A nanobody interface on CasD

The target was CasD, a subunit of the CRISPR Cascade complex from Actinomycetota. Its site combined a helix bearing several acidic side chains, a largely hydrophobic strand with its neighboring loops, and a segment near the C terminus. All structures and effects on binding described here were computed by a predictive model, and none was measured.

Target sequence: MSKMTVLLLKLAAPLQSWGASSRFTERTTRHEPSKSGVIGLLAAALGRRREDSVDDLAALRFAVRIDQPGSFMRDFQTEHTRKWDSDTRRFVFNESLSLSKRDYLSDAVFVAALEGDEDLLAECAEALHHPAFPLFLGRRSCPPSTQVYLGLVDGPMMEALADIPWQATERHWNYAYRFRGDKPKETVELKVVYEATEEQAACTLSETVRDVPLSFSQLKREYGWRTETTIRMAVKNSFWSSDDGRPASTSIASEHDPFAILEEGSE

Starting nanobody: EVQLVESGGGLVQAGGSLRLFCAASGFRFRLYDMAWLRQAPGKRREWVALITFDGSTYYADSVKDRFTISRDNAKNTVSLQMNSLKPEDTAIYFCARVFFNKVLLWGQGTQVTVSS

Structure prediction before any mutation:
Amino acid sequence: MSKMTVLLLKLAAPLQSWGASSRFTERTTRHEPSKSGVIGLLAAALGRRREDSVDDLAALRFAVRIDQPGSFMRDFQTEHTRKWDSDTRRFVFNESLSLSKRDYLSDAVFVAALEGDEDLLAECAEALHHPAFPLFLGRRSCPPSTQVYLGLVDGPMMEALADIPWQATERHWNYAYRFRGDKPKETVELKVVYEATEEQAACTLSETVRDVPLSFSQLKREYGWRTETTIRMAVKNSFWSSDDGRPASTSIASEHDPFAILEEGSE
Amino acid sequence: EVQLVESGGGLVQAGGSLRLFCAASGFRFRLYDMAWLRQAPGKRREWVALITFDGSTYYADSVKDRFTISRDNAKNTVSLQMNSLKPEDTAIYFCARVFFNKVLLWGQGTQVTVSS
Repeated sequence: MSKMTVLLLKLAAPLQSWGASSRFTERTTRHEPSKSGVIGLLAAALGRRREDSVDDLAALRFAVRIDQPGSFMRDFQTEHTRKWDSDTRRFVFNESLSLSKRDYLSDAVFVAALEGDEDLLAECAEALHHPAFPLFLGRRSCPPSTQVYLGLVDGPMMEALADIPWQATERHWNYAYRFRGDKPKETVELKVVYEATEEQAACTLSETVRDVPLSFSQLKREYGWRTETTIRMAVKNSFWSSDDGRPASTSIASEHDPFAILEEGSE
Repeated sequence: EVQLVESGGGLVQAGGSLRLFCAASGFRFRLYDMAWLRQAPGKRREWVALITFDGSTYYADSVKDRFTISRDNAKNTVSLQMNSLKPEDTAIYFCARVFFNKVLLWGQGTQVTVSS
């Protein structure tokens, strides 16, 4: 039997857009990365074009941990033509032909996990180090601000996620600690949305979403259905100091500093 | 077979220098963070230095400015240059493949002894 492997990604940028063109419930799909969006990111790294198959990637199991939810932001654009106005002898706006709305998440941080075939995920990991196409977190206006690749480890993916300390920014931590007066804790509880198996779905409250990418082709965009569920997960607080509860003095919020949390190298 | 093999340990006088090497095989070395840890007699294992897959380096306070970790992805090696050695640095030194606060794979270890 081939071993199940987990690819772990950090999705952090000033702006992200995991747009659902479909009928997502407001709660489940507007405020975190979608499976189809993350598979599209991997396809870009691998150099796959829109007409290329993603069946192998779509077969991976998916989860996303919400480390920093960010803020919802909507940008409006209108499509306009101009017409000659003989009264004022200048070009003026014609009526708007359409209104375009573009939704973004501002200052969000997520950790995504993909579980499946070791060889495929290692290929994805290599591609993320040297991506064939530019990487975007949803829209082309949303390039990642940090390295996307976090690691490649053995499954199961929920254990792999739990091993990653809180990936929130130092600014986010300082706001909660200094301005809201929240007591610092050694762990933080984070929301995880994961793709449930049939057995898992039978034991938990779950939702069905149309988010399995079948084709990214512009002529034939197709998505299949998957079941997702939400849990909470305790993870290490990267900013915790046992001496006085103040944030650690290291730049832990810089993207990949495992030493800030290395206390348990006994195993 | 997945393997880490350390070398370069030995006996050295205080103030001296040593360079440790770690040869990795059987896995995609460049995808992983690597570390050196050490264990002195009667003490717990402690981290010494870490180098991330993309080359960022981190050091324990006790060795900062004296030790330098580096990696060579073409040769699948990690090295630790140890300068200004003190008797307190006497320990078995282990190379490790790590993921955040977990050691995924240990080497056999190499003894470093610093005499006064």

Numbering runs sequentially along each chain, without an antibody scheme. In the starting model, nanobody R28, R30 and K102 formed salt bridges with CasD D119, E126 and D163, respectively. Nanobody L31 lay against the helix, and F53 against CasD H129, Q147 and Y149. From CDR3, F99 and F100 covered a patch around CasD I164, while nanobody W47 and L50 met CasD F259. Each mutant was compared with its parent, the best design up to that point, and all mutations were in the nanobody.

The first mutant, F53→Y/K102→F, was computed to be strongly unfavorable. It added a hydroxyl to the CDR2 ring facing CasD H129, Q147 and Y149, and removed the CDR3 charge paired with CasD D163. Either could have been costly, but no reliable pose emerged to distinguish them.

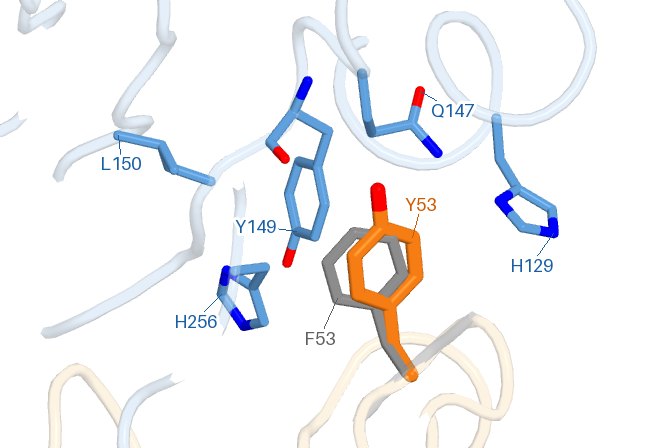
F53→Y is overlaid on the parent's pose, with the old side chain gray, the new one orange, and CasD residues including H129, Q147 and Y149 blue. In every panel, a dashed line is a polar contact in that particular model; the text goes by what most predictions agree on, which may be fewer bonds.

L31→H/F53→S was expected to be a much weaker binder, and could not be placed with confidence. L31 in CDR1 had packed against CasD A125, E126 and Y149, so polar replacements for both it and F53 probably gave up much of the nonpolar contact around that tyrosine.

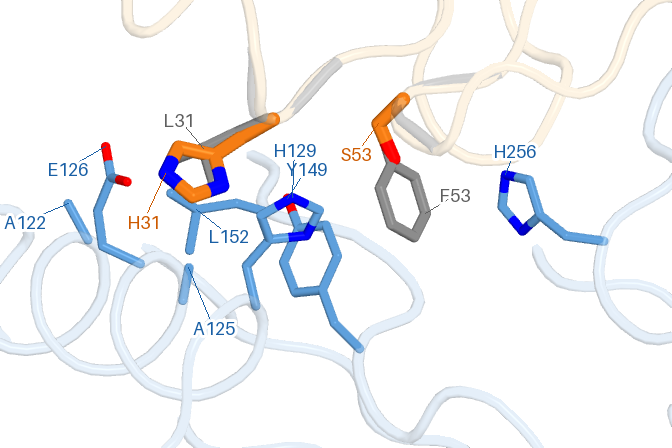
L31→H/F53→S is overlaid on the parent's pose beside CasD A125, E126, H129 and Y149.

For R30→Y/Y58→H, the prediction was strongly unfavorable, with no dependable pose. Y58 in CDR2 had made no lasting contact, which made the loss of the salt bridge from R30 to CasD E126 the likelier cause.

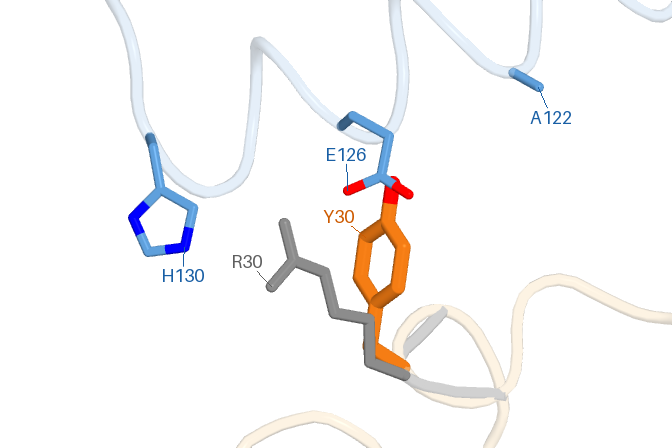
R30→Y is overlaid on the parent's pose near CasD A122, E126 and H130.

D33→N/F100→H was also computed to be highly unfavorable, and its placement was uncertain. D33 in CDR1 had no regular partner, whereas F100 had rested on CasD I164 and P165, a nonpolar surface that histidine may suit poorly.

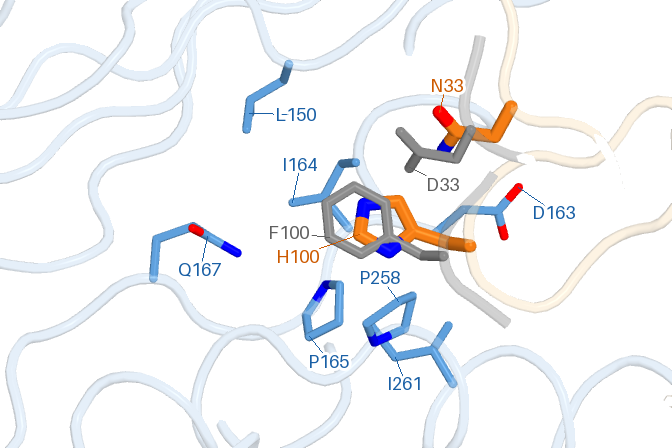
D33→N/F100→H is shown with CasD L150, I164 and P165.

L31→I/L104→Y gave a weaker predicted binder. In a shifted pose, I31 kept the backbone hydrogen bond to CasD Y149 and reached A122 and L152. Y104 in CDR3 packed against CasD V153 and hydrogen-bonded to D163, while F99 exchanged CasD D163 for L150. These contacts did not readily explain the decline.

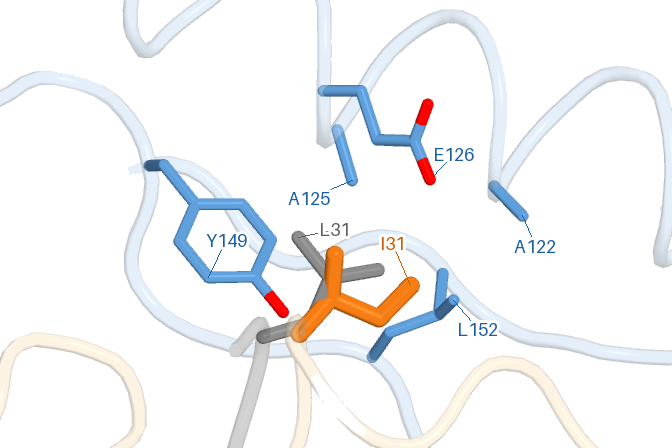
L31→I is shown among CasD A122, A125, E126, Y149 and L152.

D33→R/F53→W was computed to be favorable and became the parent. R33 formed a hydrogen bond to the backbone of CasD L150, where aspartate had made no steady contact. W53 retained the phenylalanine's partners, reached CasD L150 and hydrogen-bonded to Q147. The indole's larger face and donor nitrogen may have helped, as may the removal of a negative charge near an acidic site.

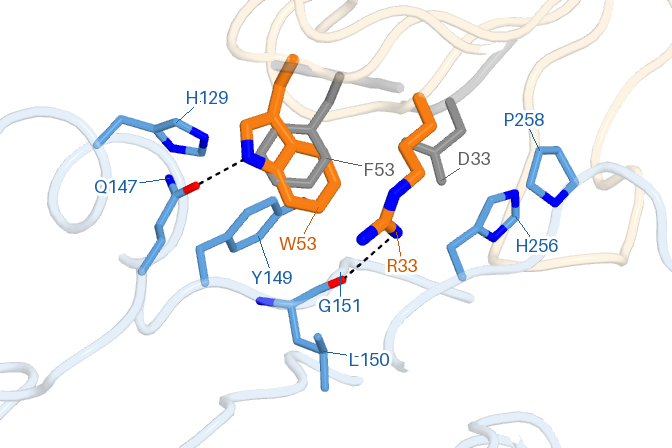
D33→R/F53→W is shown with CasD H129, Q147, Y149 and L150.

With R28→Y/R33→K, the nanobody was expected to be a stronger binder, and both mutations were carried forward. In this parent, R28 had only packed against CasD A122, without its original salt bridge. Y28 lay across CasD E118 and A122 and hydrogen-bonded to D119. K33 had no steady contact, and W53 lost CasD L150. The tyrosine's fit along the helix plausibly outweighed those losses, although it was not tested alone.

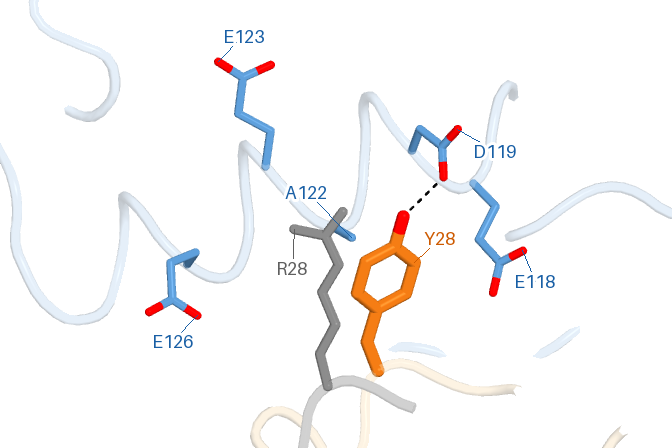
R28→Y is shown beside CasD E118, D119 and A122.

The calculation for L31→V/N101→D came out strongly unfavorable. The shorter V31 no longer reached CasD A122, and F99 traded CasD D163 for G151. Yet D101 in CDR3 kept its contact with CasD I261 and gained a salt bridge to K236. Poorer helix packing, or an extra carboxylate near an acidic surface, may have cost more than that pairing returned.

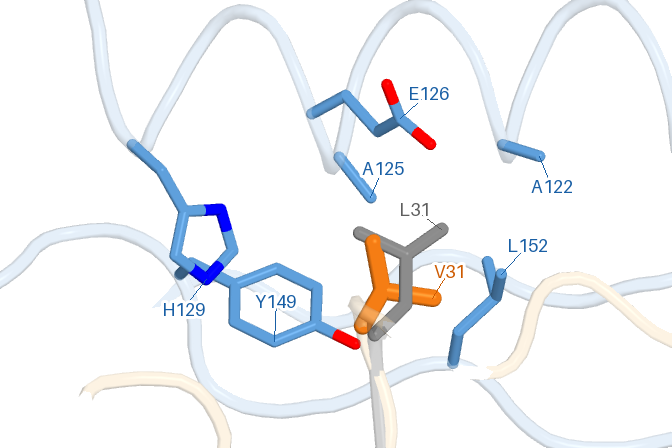
L31→V is shown against CasD A122, A125, E126 and Y149.

L31→F/F100→W was expected to bind far more weakly. F31 added CasD L152, and W100 gave up CasD I252 for L150 and H256, with a backbone hydrogen bond to the latter. The pose moved, however, and R30 stopped packing against CasD E126. The added bulk may have displaced the nanobody from a better fit.

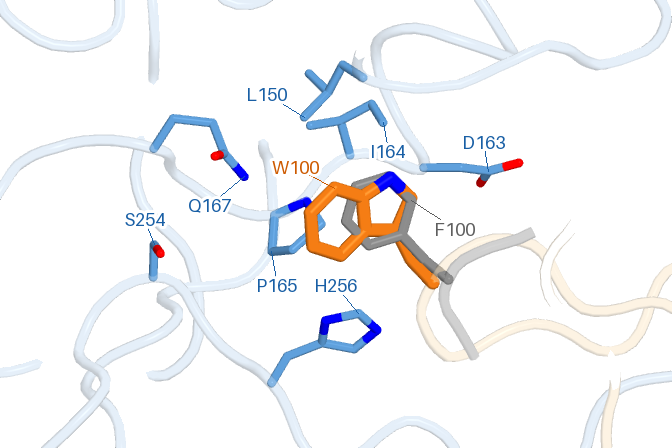
F100→W is shown with CasD L150, I164, P165 and H256.

Y58→G/N101→S/L104→Q was computed to be favorable, making it the next parent. Y58 had by then packed against CasD H256 and P258, and N101 against CasD I261. Their smaller replacements only grazed the target, and Q104 stayed as peripheral as the leucine. As the pose adjusted, L50 gained CasD L262 and F100 gained CasD E263. Trimming these side chains may have let the target's C-terminal segment settle better, but no single mutation could be credited.

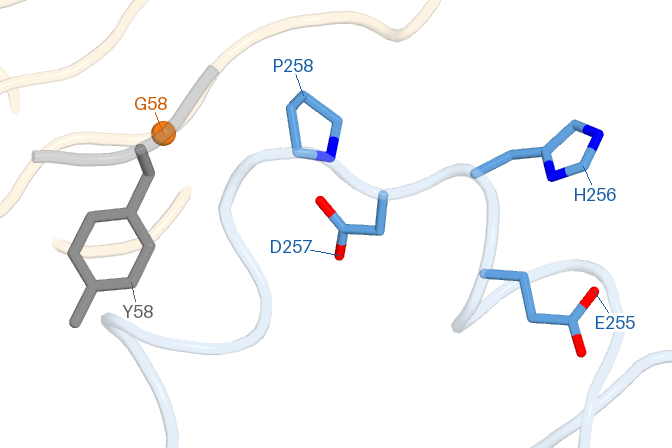
Y58→G is shown near CasD E255, H256, D257 and P258.

Y28→K/W53→L produced a much weaker predicted binder. K28 retained only CasD A122, and L53 lost CasD Q147. The pose shifted, taking away the packing of R30 on CasD E126 and of F99 on CasD D163. The rings had probably supplied breadth that these aliphatic chains could not match.

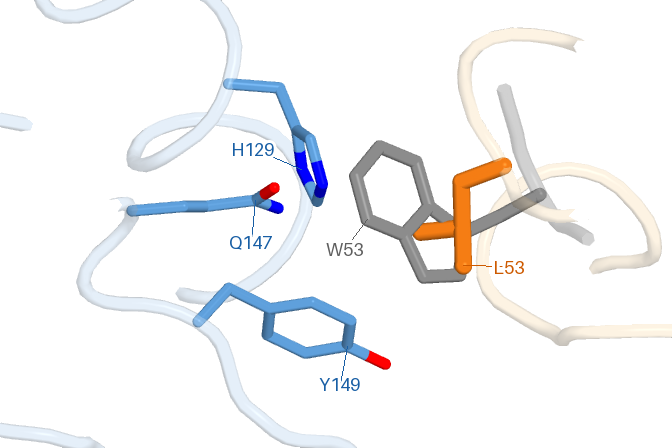
W53→L is shown facing CasD H129, Q147 and Y149.

Y28→F/R30→S was computed to be unfavorable. F28 still covered CasD E118 and A122 but lacked the hydroxyl that had bonded to D119, and S30 lost the salt bridge to CasD E126. F100 also left CasD E263 as the pose changed. This suggested that at least one of the polar links to the helix mattered.

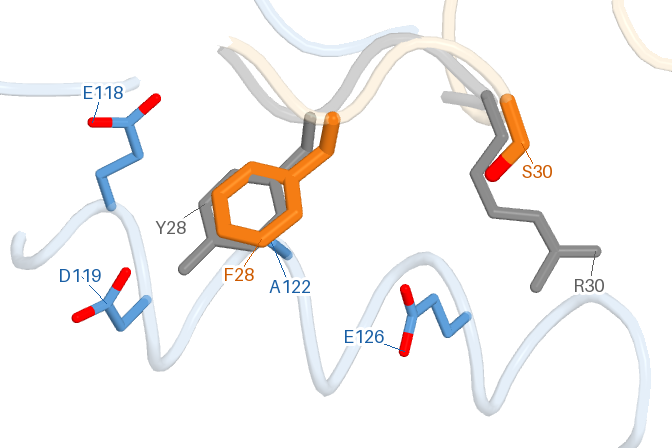
Y28→F/R30→S is shown along CasD E118, D119, A122 and E126.

For Y28→K/K102→N, weaker binding was expected. In a shifted pose, K28 again touched only CasD A122 and formed no salt bridge with the nearby acids. N102 hydrogen-bonded to CasD D163, presumably a poorer substitute for the lysine's packing and charge pairing.

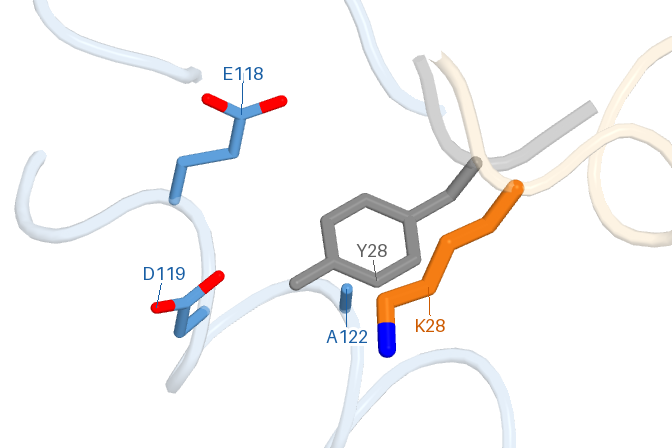
Y28→K is shown beside CasD E118, D119 and A122.

Y32→F/G58→L/Y59→F was unfavorable in the calculation. F32 in CDR1 kept the contact with CasD L152. In CDR2, L58 packed against CasD P258, while F59 lost its glancing contact there. The nanobody moved, and although F100 gained CasD L150, packing on CasD L262, E263 and D163 by L50, F100 and F99, respectively, was lost. That was consistent with bulk at position 58 hindering the fit of the C-terminal segment.

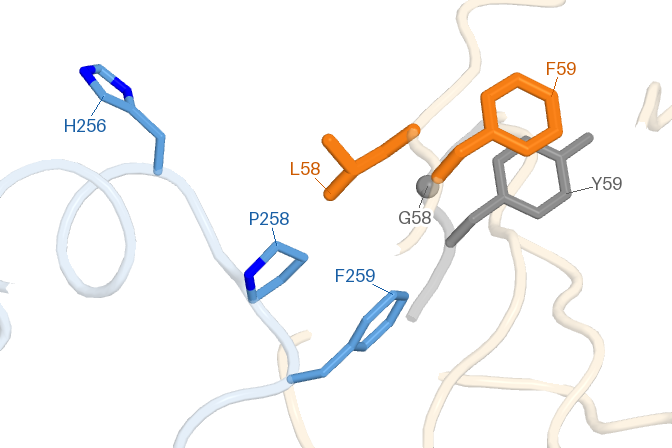
G58→L/Y59→F is shown near CasD H256, P258 and F259.

L50→P/Y59→F/F99→R was expected to be a far weaker binder, and yielded no trustworthy complex. F99 had sat among CasD L8, V153, D163 and I164, a mostly hydrophobic setting likely to disfavor arginine. Proline removed the leucine that met CasD F259 and L262, and may also have distorted the start of CDR2.

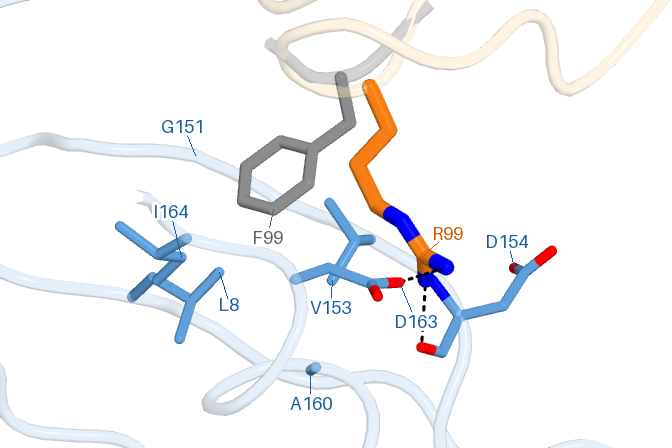
F99→R is shown among CasD L8, V153, D163 and I164.

L31→F/W53→F/Q104→Y was computed to be unfavorable. Both phenylalanines kept their predecessors' partners, and Y104 packed against CasD V153 and hydrogen-bonded to D163. As in the earlier F31 mutant, though, the pose shifted and R30 lost its packing on CasD E126, hinting that a ring at position 31 crowded the helix.

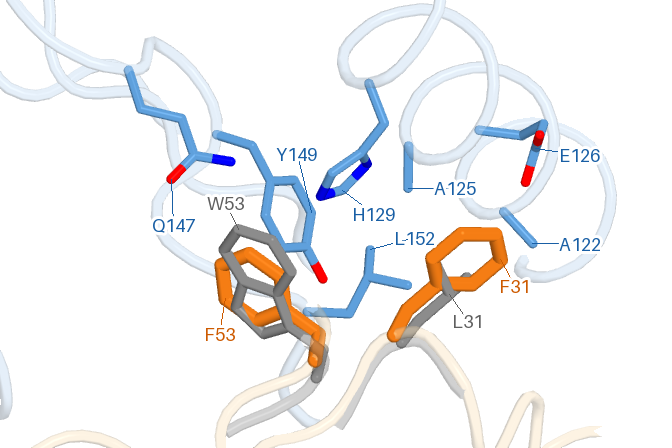
L31→F/W53→F is shown with CasD A125, E126, H129, Q147 and Y149.

The best design therefore carried R28→Y/D33→K/F53→W/Y58→G/N101→S/L104→Q. Its interface was confidently modelled, and it was expected to be a much stronger binder than the starting nanobody.

Final nanobody: EVQLVESGGGLVQAGGSLRLFCAASGFYFRLYKMAWLRQAPGKRREWVALITWDGSTGYADSVKDRFTISRDNAKNTVSLQMNSLKPEDTAIYFCARVFFSKVQLWGQGTQVTVSS

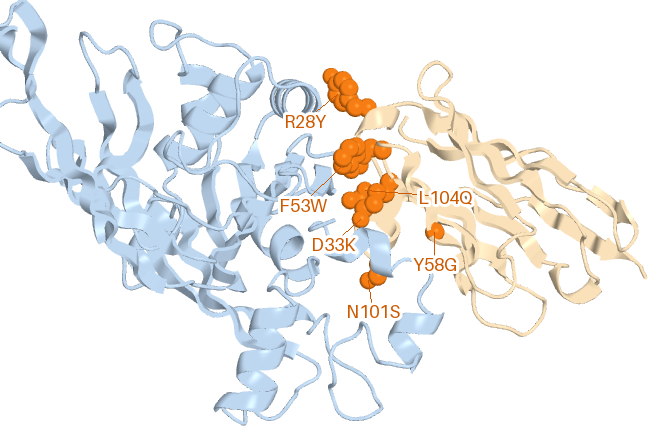
The final complex is shown with CasD pale blue, the nanobody pale orange, and side chains that differ from the start as orange spheres.

Because mutations always came in groups, the preferences at individual positions remained inferences. Along the CasD helix, the predictions favored a nanobody with tyrosine at 28 to pack and hydrogen-bond, arginine at 30 to pair with CasD E126, and leucine at 31. They favored tryptophan at 53 against CasD H129, Q147 and Y149, phenylalanines at 99 and 100 over the patch around CasD I164, and lysine at 102 opposite CasD D163. The C-terminal segment was best met by the nanobody's hydrophobic W47 and L50, with small residues at 58 and 101. The predictions argued against polar, branched-at-the-base or aromatic replacements for L31, lysine at 28, smaller side chains at 53, polar residues at 99 or 100, and loss of either salt bridge. Extra contacts from bulkier side chains were no guarantee of a predicted gain, particularly when the pose moved and existing contacts were lost.